# A minibinder against an HNH endonuclease from Cystobacterineae

Target, the HNH endonuclease: MPGGRMKTTLFYGPWQCRQEFMNGCQKECAQQGYPLMGCMWLADIKLDWEGSLVALPIPVKAGSRYGVYHCCCNYPELSTEEKETLRDRWDDFRDSFREDWSKKFGKWPTDKGENWPGHHIRDLKHGGNPVDRNNIIPAQPGTHKLFNKAYPACYRGQSPWNSVGPDLPYTDN

Starting minibinder: SEEFIKAVAETIKKEFGYTDEETKEVADTLYSIDLDELFNELEGIINYTDDDDDDGDNEMTFAEIVVFILIYVNWVIYQNQ

The predicted pose of the binder on its target:
Amino acid sequence: MPGGRMKTTLFYGPWQCRQEFMNGCQKECAQQGYPLMGCMWLADIKLDWEGSLVALPIPVKAGSRYGVYHCCCNYPELSTEEKETLRDRWDDFRDSFREDWSKKFGKWPTDKGENWPGHHIRDLKHGGNPVDRNNIIPAQPGTHKLFNKAYPACYRGQSPWNSVGPDLPYTDN
Amino acid sequence: SEEFIKAVAETIKKEFGYTDEETKEVADTLYSIDLDELFNELEGIINYTDDDDDDGDNEMTFAEIVVFILIYVNWVIYQNQ
Repeated sequence: MPGGRMKTTLFYGPWQCRQEFMNGCQKECAQQGYPLMGCMWLADIKLDWEGSLVALPIPVKAGSRYGVYHCCCNYPELSTEEKETLRDRWDDFRDSFREDWSKKFGKWPTDKGENWPGHHIRDLKHGGNPVDRNNIIPAQPGTHKLFNKAYPACYRGQSPWNSVGPDLPYTDN
Repeated sequence: SEEFIKAVAETIKKEFGYTDEETKEVADTLYSIDLDELFNELEGIINYTDDDDDDGDNEMTFAEIVVFILIYVNWVIYQNQ
């Protein structure tokens, strides 16, 4: 479930980024020619994973833990028409994407028989690739909603996304 | 207001299983901050509508709003360390 101090088998945020994620985002945004506005830590994955969900390993540094975080670089927003074109590509692709995911990483999660949404780490409004496995994680419907609700403040450079938080924002047992 | 803080405390115990100690820390933090600033942040979150949301836009439940309150509270706690 979402929230800072809750324990889950798959650790979903959103949380403030730790220093190394913020540093990585500064570099990533600068390489693309945009200022960094904020950083959002979306998920954290332990090496000895339990449960039905297998998330893509996205290493942030050497170690036993993989963090999924979003760099809110000050990208131009796409027009509604451009965004809808990206959304159409995802809509056409998502069934096969989830099938491929299930073959490689374990069954794509469902809620009452409905597939969990695929959450775009870089959102489509800001030009995220709609069909790139590295830009997509499964997220429970409520978690997906909370992520999307948080993105505007991140892009506006507002608290808490504009500052660094603890290295481990949740209790890990 | 006291009613708001009590509603948050009840929600985190009931919905999120917070202990009495964890609940007290959240409540004490809420008493110590500018609630008008918090409410302005929450209003922006609640009213935001994203046209490209895969699940569509749904009304937020109070428990979902409390998640953002907890994120804000944790930020306050960390900044004071």

All structures here were modeled, so every effect on binding should be read as a prediction and not a measurement.

## p.Ile45Trp, p.Asp55Asn and p.Asn58Trp

For this mutant, predicted affinity declined relative to the starting design, which remained the template. Binder Ile45 had rested against target Lys149 from helix 3, while loop residues Asp55 and Asn58 had only grazed target Pro117 and Lys145. The bulky tryptophans may have been hard to accommodate, but no reliable pose emerged to show it.

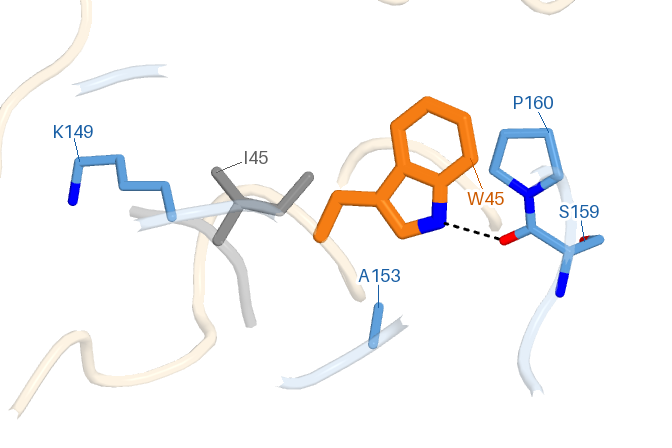
The p.Ile45Trp site near target Lys149 and Pro160, with the old side chain gray, the new one orange and target residues blue. These views use one predicted model apiece and draw its polar contacts as dashes; the description keeps to bonds found in a majority of the models.

## p.Ile45Leu, p.Asp51Ser and p.Tyr78Leu

These mutations amounted to a predicted loss for binding and were dropped. Binder Tyr78, on helix 4, had lain against target Gly165 and Pro166, and Asp51 had brushed target Lys83. The mutant could not be placed with confidence, so the cost of reshaping Ile45 could not be separated from that of removing a charge or a ring.

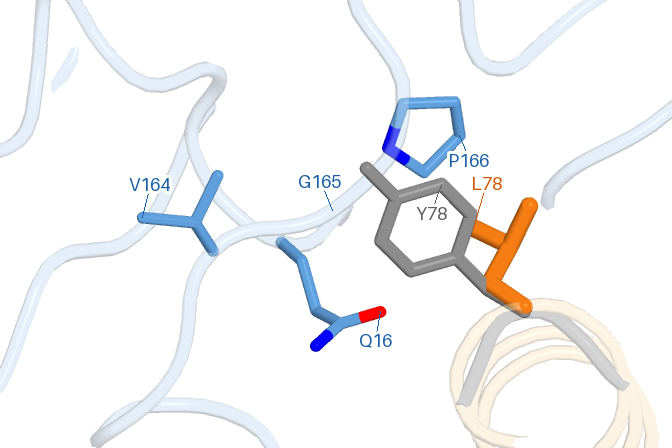
The p.Tyr78Leu mutation overlaid on the template pose, beside target Gly165 and Pro166.

## p.Phe16Ile, p.Val67Thr and p.Ile71Ala

This combination appeared to impair modeled binding and was set aside. On binder helix 4, Val67 had packed against target Leu146 and Ile71 against target Trp161; Phe16, on helix 1, had no stable partner. A polar threonine and a short alanine plausibly weakened this hydrophobic patch, although the mutant's pose was uncertain.

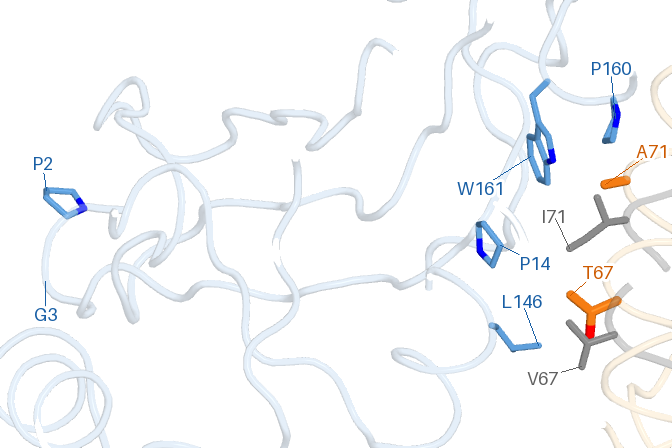
The p.Ile71Ala and p.Val67Thr sites with target Leu146, Pro160 and Trp161.

## p.Phe16Leu, p.Thr23Val and p.Glu41Tyr

For this mutant, computed affinity held roughly steady, and the template stayed as it was. Binder positions 16 and 23 made no lasting target contact before or after. On helix 3, Glu41 had skimmed target Ser159, whereas Tyr41 settled against target Pro160. Aromatic rings often pair well with proline, but this contact brought no evident net benefit.

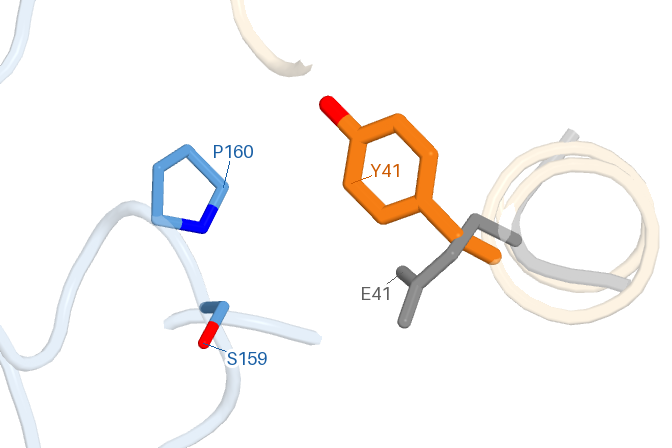
The p.Glu41Tyr site beside target Ser159 and Pro160.

## p.Ile45Leu, p.Tyr48Gln and p.Asp54Ala

Together these were a predicted setback and were not kept. In the binder's long loop, Tyr48 had covered target Pro152 and bonded through its backbone to target Lys149. Binder Asp54 had formed a hydrogen bond with target Trp90 and a salt bridge with target Arg94, despite the nearby negative charge of target Asp91. Losing the ring or the carboxylate may have mattered, as may the repeated Ile45 mutation; no dependable pose resolved the question.

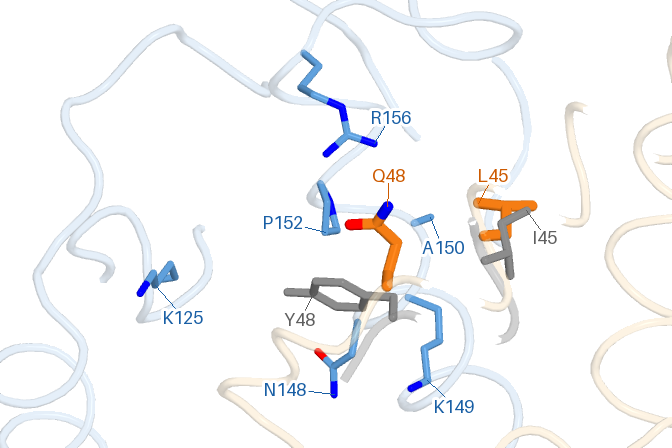
The p.Tyr48Gln and p.Ile45Leu sites near target Lys149 and Pro152.

## p.Ile12Met, p.Gly56Asp and p.Asn58Gly

These mutations appeared to weaken predicted binding and were discarded. Binder Ile12 and Gly56 had no consistent target contact, and Asn58 met target Lys145 only marginally, so the contacts offered little explanation. Relocating a glycine might have altered the loop's preferred shape, but the mutant's placement was too uncertain to tell.

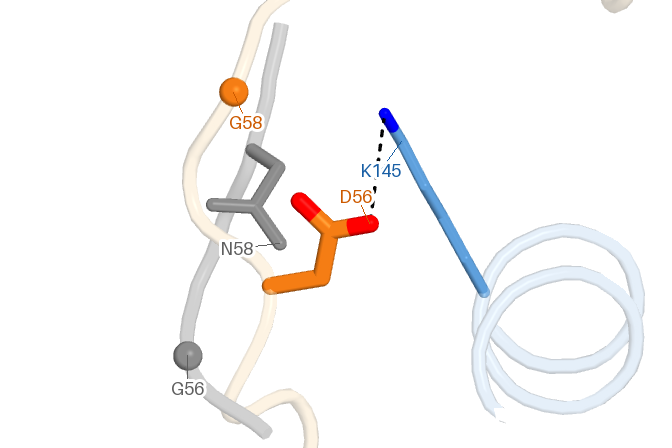
The p.Asn58Gly and p.Gly56Asp sites near target Lys145.

## p.Asp53Tyr, p.Ile71Trp and p.Asn74Ile

For this mutant, modeled affinity fell, leaving the template unchanged. Binder Asp53 had hydrogen-bonded to target His144 and, through its backbone, to target Arg87; Asn74 had no regular partner. Tyrosine removed a loop charge, while tryptophan may have crowded the space binder Ile71 filled beside target Trp161. Without a trustworthy pose, neither explanation could be confirmed.

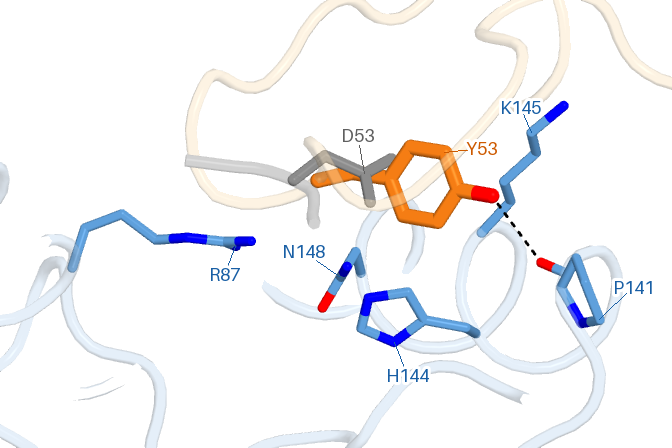
The p.Asp53Tyr site with target Arg87, His144 and Lys145.

## p.Asp52Val, p.Asp53Leu and p.Glu64Gln

This set counted as a loss for predicted binding and was rejected. Binder Asp52 had leaned on target Lys83 and, like Asp53, made a backbone hydrogen bond to target Arg87. Glu64, on binder helix 4, had formed a salt bridge with target Lys145. Every mutation removed a negative charge facing a basic surface, a plausible reason why no convincing complex emerged.

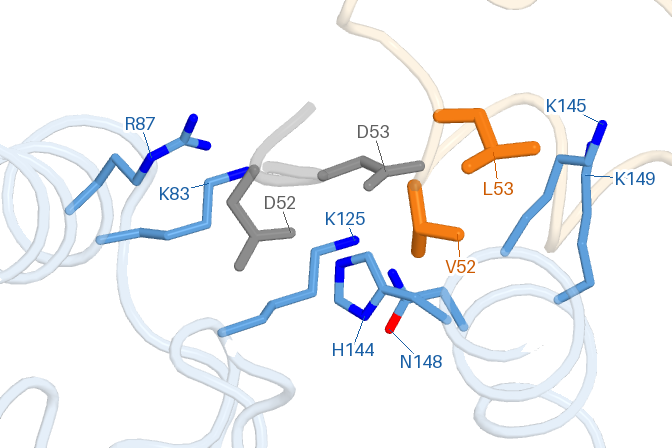
The p.Asp52Val and p.Asp53Leu mutations overlaid on the template pose, near target Lys83, Arg87 and His144.

## p.Asp50Glu, p.Asp54Glu and p.Asn74Asp

These mutations appeared to improve predicted binding greatly, and the mutant became the template. Binder Asp50 had scarcely reached target Asn148, but Glu50, longer by a methylene, formed salt bridges with target Lys83 and Lys125. Binder Glu54 gave up the bonds to target Trp90 and Arg94 and lay against target Arg87, still close to the like charge of target Asp91. Binder Asp74 gained contact with target Arg5.

Elsewhere, binder Ile45 acquired a backbone hydrogen bond to target Lys149, and binder Asp53 lost its own to target Arg87. Better placement of acidic groups among basic residues probably helped, though no single mutation could be credited.

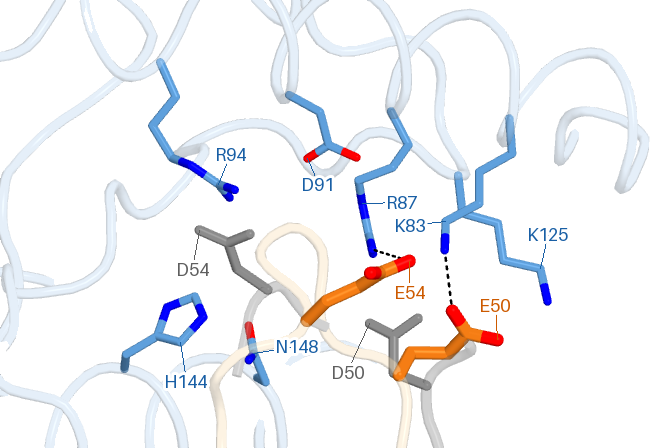
The p.Asp54Glu and p.Asp50Glu sites among target Lys83, Arg87, Asp91, Arg94 and Lys125.

## p.Phe16Tyr, p.Glu50Lys and p.Asp52Glu

For this mutant, predicted affinity dropped sharply against the new template, which was retained. Binder Phe16 had only grazed target Lys7, while Asp52 had nestled against target Leu124, bonding to its backbone and to target Arg87. Lysine at binder position 50 put a positive charge where glutamate had paired with target Lys83 and Lys125. Repulsion was a likely contributor, but the pose was unreliable, and lengthening Asp52 could also have hurt.

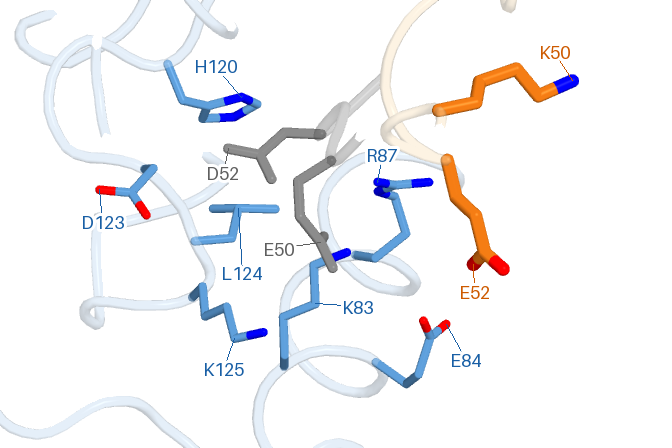
The p.Asp52Glu and p.Glu50Lys mutations overlaid on the template pose, near target Lys83, Leu124 and Lys125.

## p.Tyr18Phe, p.Asn58Asp and p.Glu64Asp

Chemically modest as they were, these mutations were a heavy predicted loss and went no further. Binder Tyr18 had packed on target Lys7 and hydrogen-bonded to the backbone of target Arg5, presumably through the hydroxyl that phenylalanine lacks. Binder Asn58 had made a backbone bond to target Lys149. Binder Glu64 had lain along target Lys145 and Leu146, pairing with the lysine, and aspartate may have been too short to do both. The mutant had no well-defined pose.

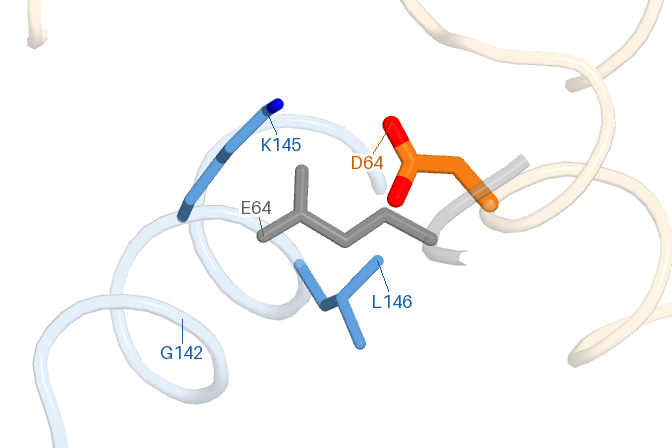
The p.Glu64Asp site beside target Lys145 and Leu146.

## p.Ile46Thr, p.Glu54Leu and p.Phe68His

This combination appeared to impair modeled binding severely and was abandoned. Binder Phe68 had packed against target Leu146, Lys149 and Ala150, a nonpolar seat that probably suited histidine less well. Leucine removed the charge of binder Glu54 beside target Arg87. Binder Ile46 had bonded to target Lys149 through its backbone, which threonine could in principle preserve, but no credible pose was available to check.

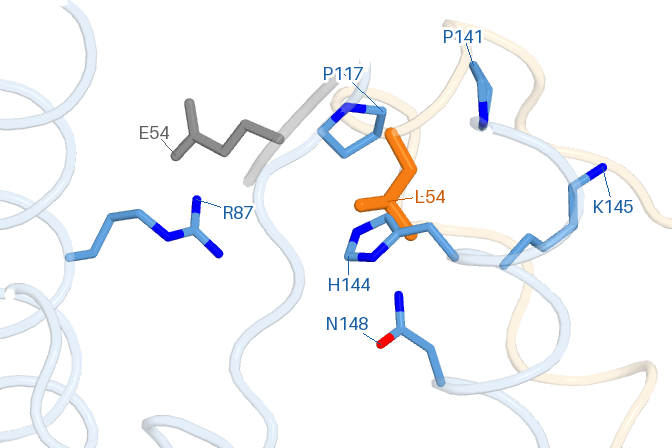
The p.Glu54Leu mutation overlaid on the template pose, near target Arg87 and Pro117.

## p.Phe16Tyr, p.Asp74Asn and p.Tyr78Glu

For this mutant, computed affinity declined, and the template stood. Binder Tyr16 grazed target Lys7 just as phenylalanine had. Restoring Asn74 exchanged packing on target Arg5 for glancing contacts with target Met1 and Gln16. Binder Glu78 only brushed target Gln16 and Pro166, where tyrosine had covered Gly165 and Pro166. Helix 4 thus seemed to lose contacts without gaining firm replacements.

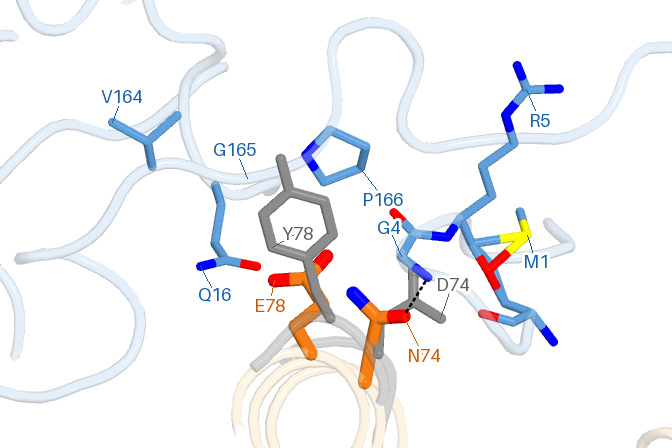
The p.Tyr78Glu and p.Asp74Asn sites with target Arg5, Gln16, Gly165 and Pro166.

## p.Phe16Leu, p.Glu59Arg and p.Tyr78Arg

These mutations were a large loss for predicted binding and were not adopted. Binder Leu16 lost the faint contact with target Lys7, Arg59 kept the backbone bond to target Lys145, and Arg78 packed on target Pro166 but not Gly165. Binder Asp52 and Asp53 even gained contacts, with target Asp123 and Arg87 respectively. The contacts alone explained little; added positive charge near a basic surface may have been responsible.

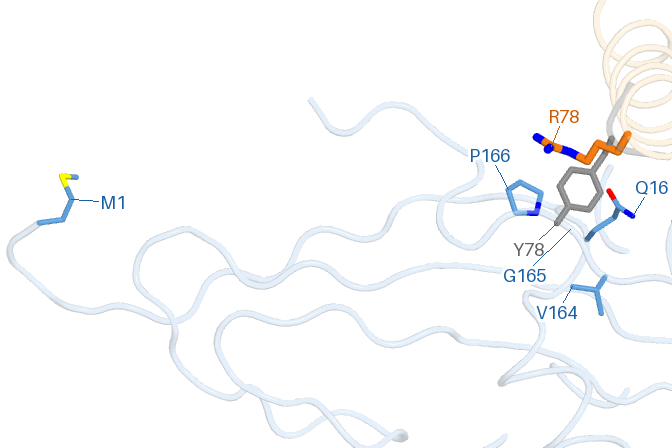
The p.Tyr78Arg site near target Gln16, Gly165 and Pro166.

## p.Ala27Val, p.Gly44Asp and p.Tyr78Gln

This set appeared to improve predicted binding and was carried forward as the template. On binder helix 3, Asp44 formed a salt bridge with target Arg156, where glycine had offered no stable contact. Binder Gln78 traded the tyrosine's packing for a hydrogen bond to target Gln16, a natural pairing of amides. Position 27, on helix 2, stayed out of steady contact. Either new polar interaction could have contributed, but neither was tested alone.

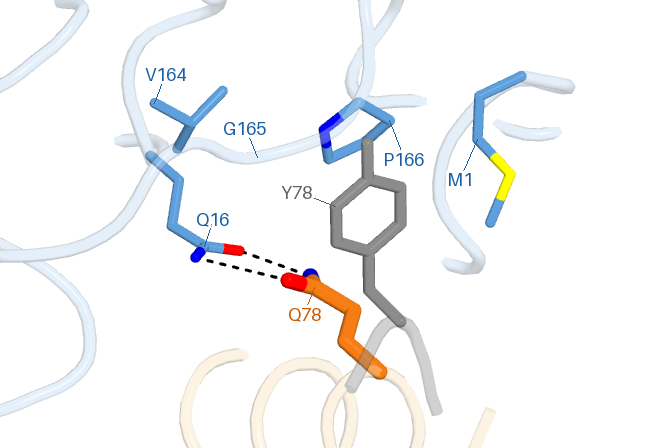
The p.Tyr78Gln site beside target Gln16, Gly165 and Pro166.

## p.Phe16Thr, p.Gln78Ser and p.Gln81Glu

For this mutant, predicted affinity fell steeply, so the template was kept. Binder Phe16 had by then packed on target Leu10, and threonine lost that contact. Binder Ser78 failed to bond with target Gln16, probably for lack of reach, and terminal residue 81 remained without a partner. New packing between binder Glu54 and target Pro117 evidently did not compensate.

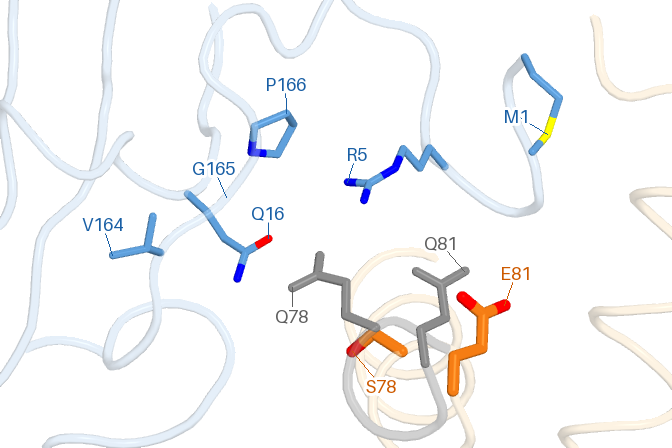
The p.Gln78Ser and p.Gln81Glu sites near target Gln16 and Pro166.

## p.Glu41Arg, p.Asp51Ser and p.Glu64Ser

These mutations amounted to a major predicted loss and were left behind. Binder Asp51 had packed against and hydrogen-bonded to target His144, with a backbone bond to target Arg87. Serine at binder position 64 could not reproduce the salt bridge to target Lys145, and arginine reversed the charge of binder Glu41, which had skirted target Gln158 and Ser159. The pose was indeterminate, but stripping negative charge again seemed a likely cause.

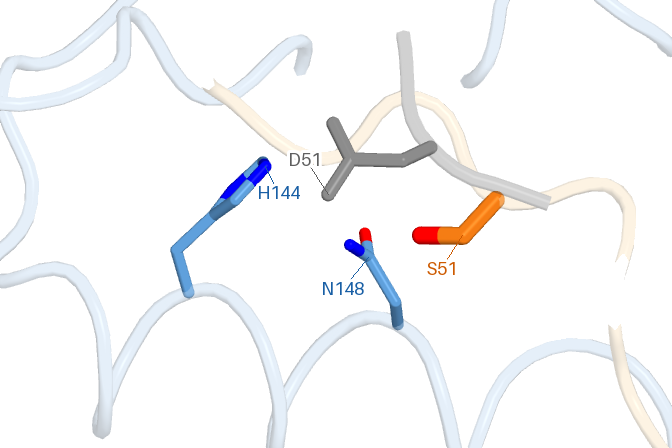
The p.Asp51Ser mutation overlaid on the template pose, beside target His144 and Asn148.

## The resulting design and the target's preferences

The best design carried p.Ala27Val, p.Gly44Asp, p.Asp50Glu, p.Asp54Glu, p.Asn74Asp and p.Tyr78Gln. It was predicted to bind far better than the start, with a confidently modeled interface.

Final minibinder: SEEFIKAVAETIKKEFGYTDEETKEVVDTLYSIDLDELFNELEDIINYTEDDDEDGDNEMTFAEIVVFILIYVDWVIQQNQ

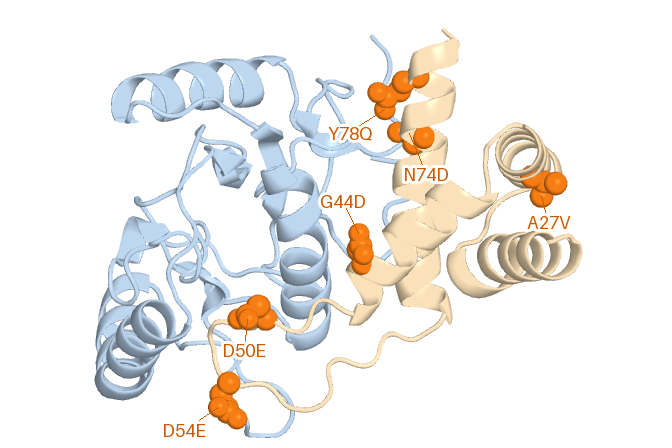
The final complex, with the target pale blue, the binder pale orange and side chains that differ from the start shown as orange spheres.

The predictions favored acidic binder side chains opposite the target's basic ones: Glu22 with target Lys7, Asp44 with Arg156, Glu50 with Lys83, Asp53 with Arg94 and Glu64 with Lys145. In the binder loop, Asp51, Asp52 and Asp53 also hydrogen-bonded to target His144, Leu124 and Trp90, respectively. The backbone of binder Ile45, Ile46 and Tyr48 held target Lys149.

Along helix 4, the models favored nonpolar packing: binder Val67 on target Phe11, Phe68 on Leu146 and Ala150, Leu70 on Met6, and Ile71 and Trp75 around Pro160. A neutral amide at binder position 78 reached target Gln16, while aromatic Phe16 and Tyr18 met target Leu10 and Lys7.

Because mutations always came in groups, these preferences remained inferences. The predictions argued against neutralizing or reversing the interface acids, shortening Glu64 or Gln78, making Val67 or Phe68 polar, and greatly changing the size of Ile71.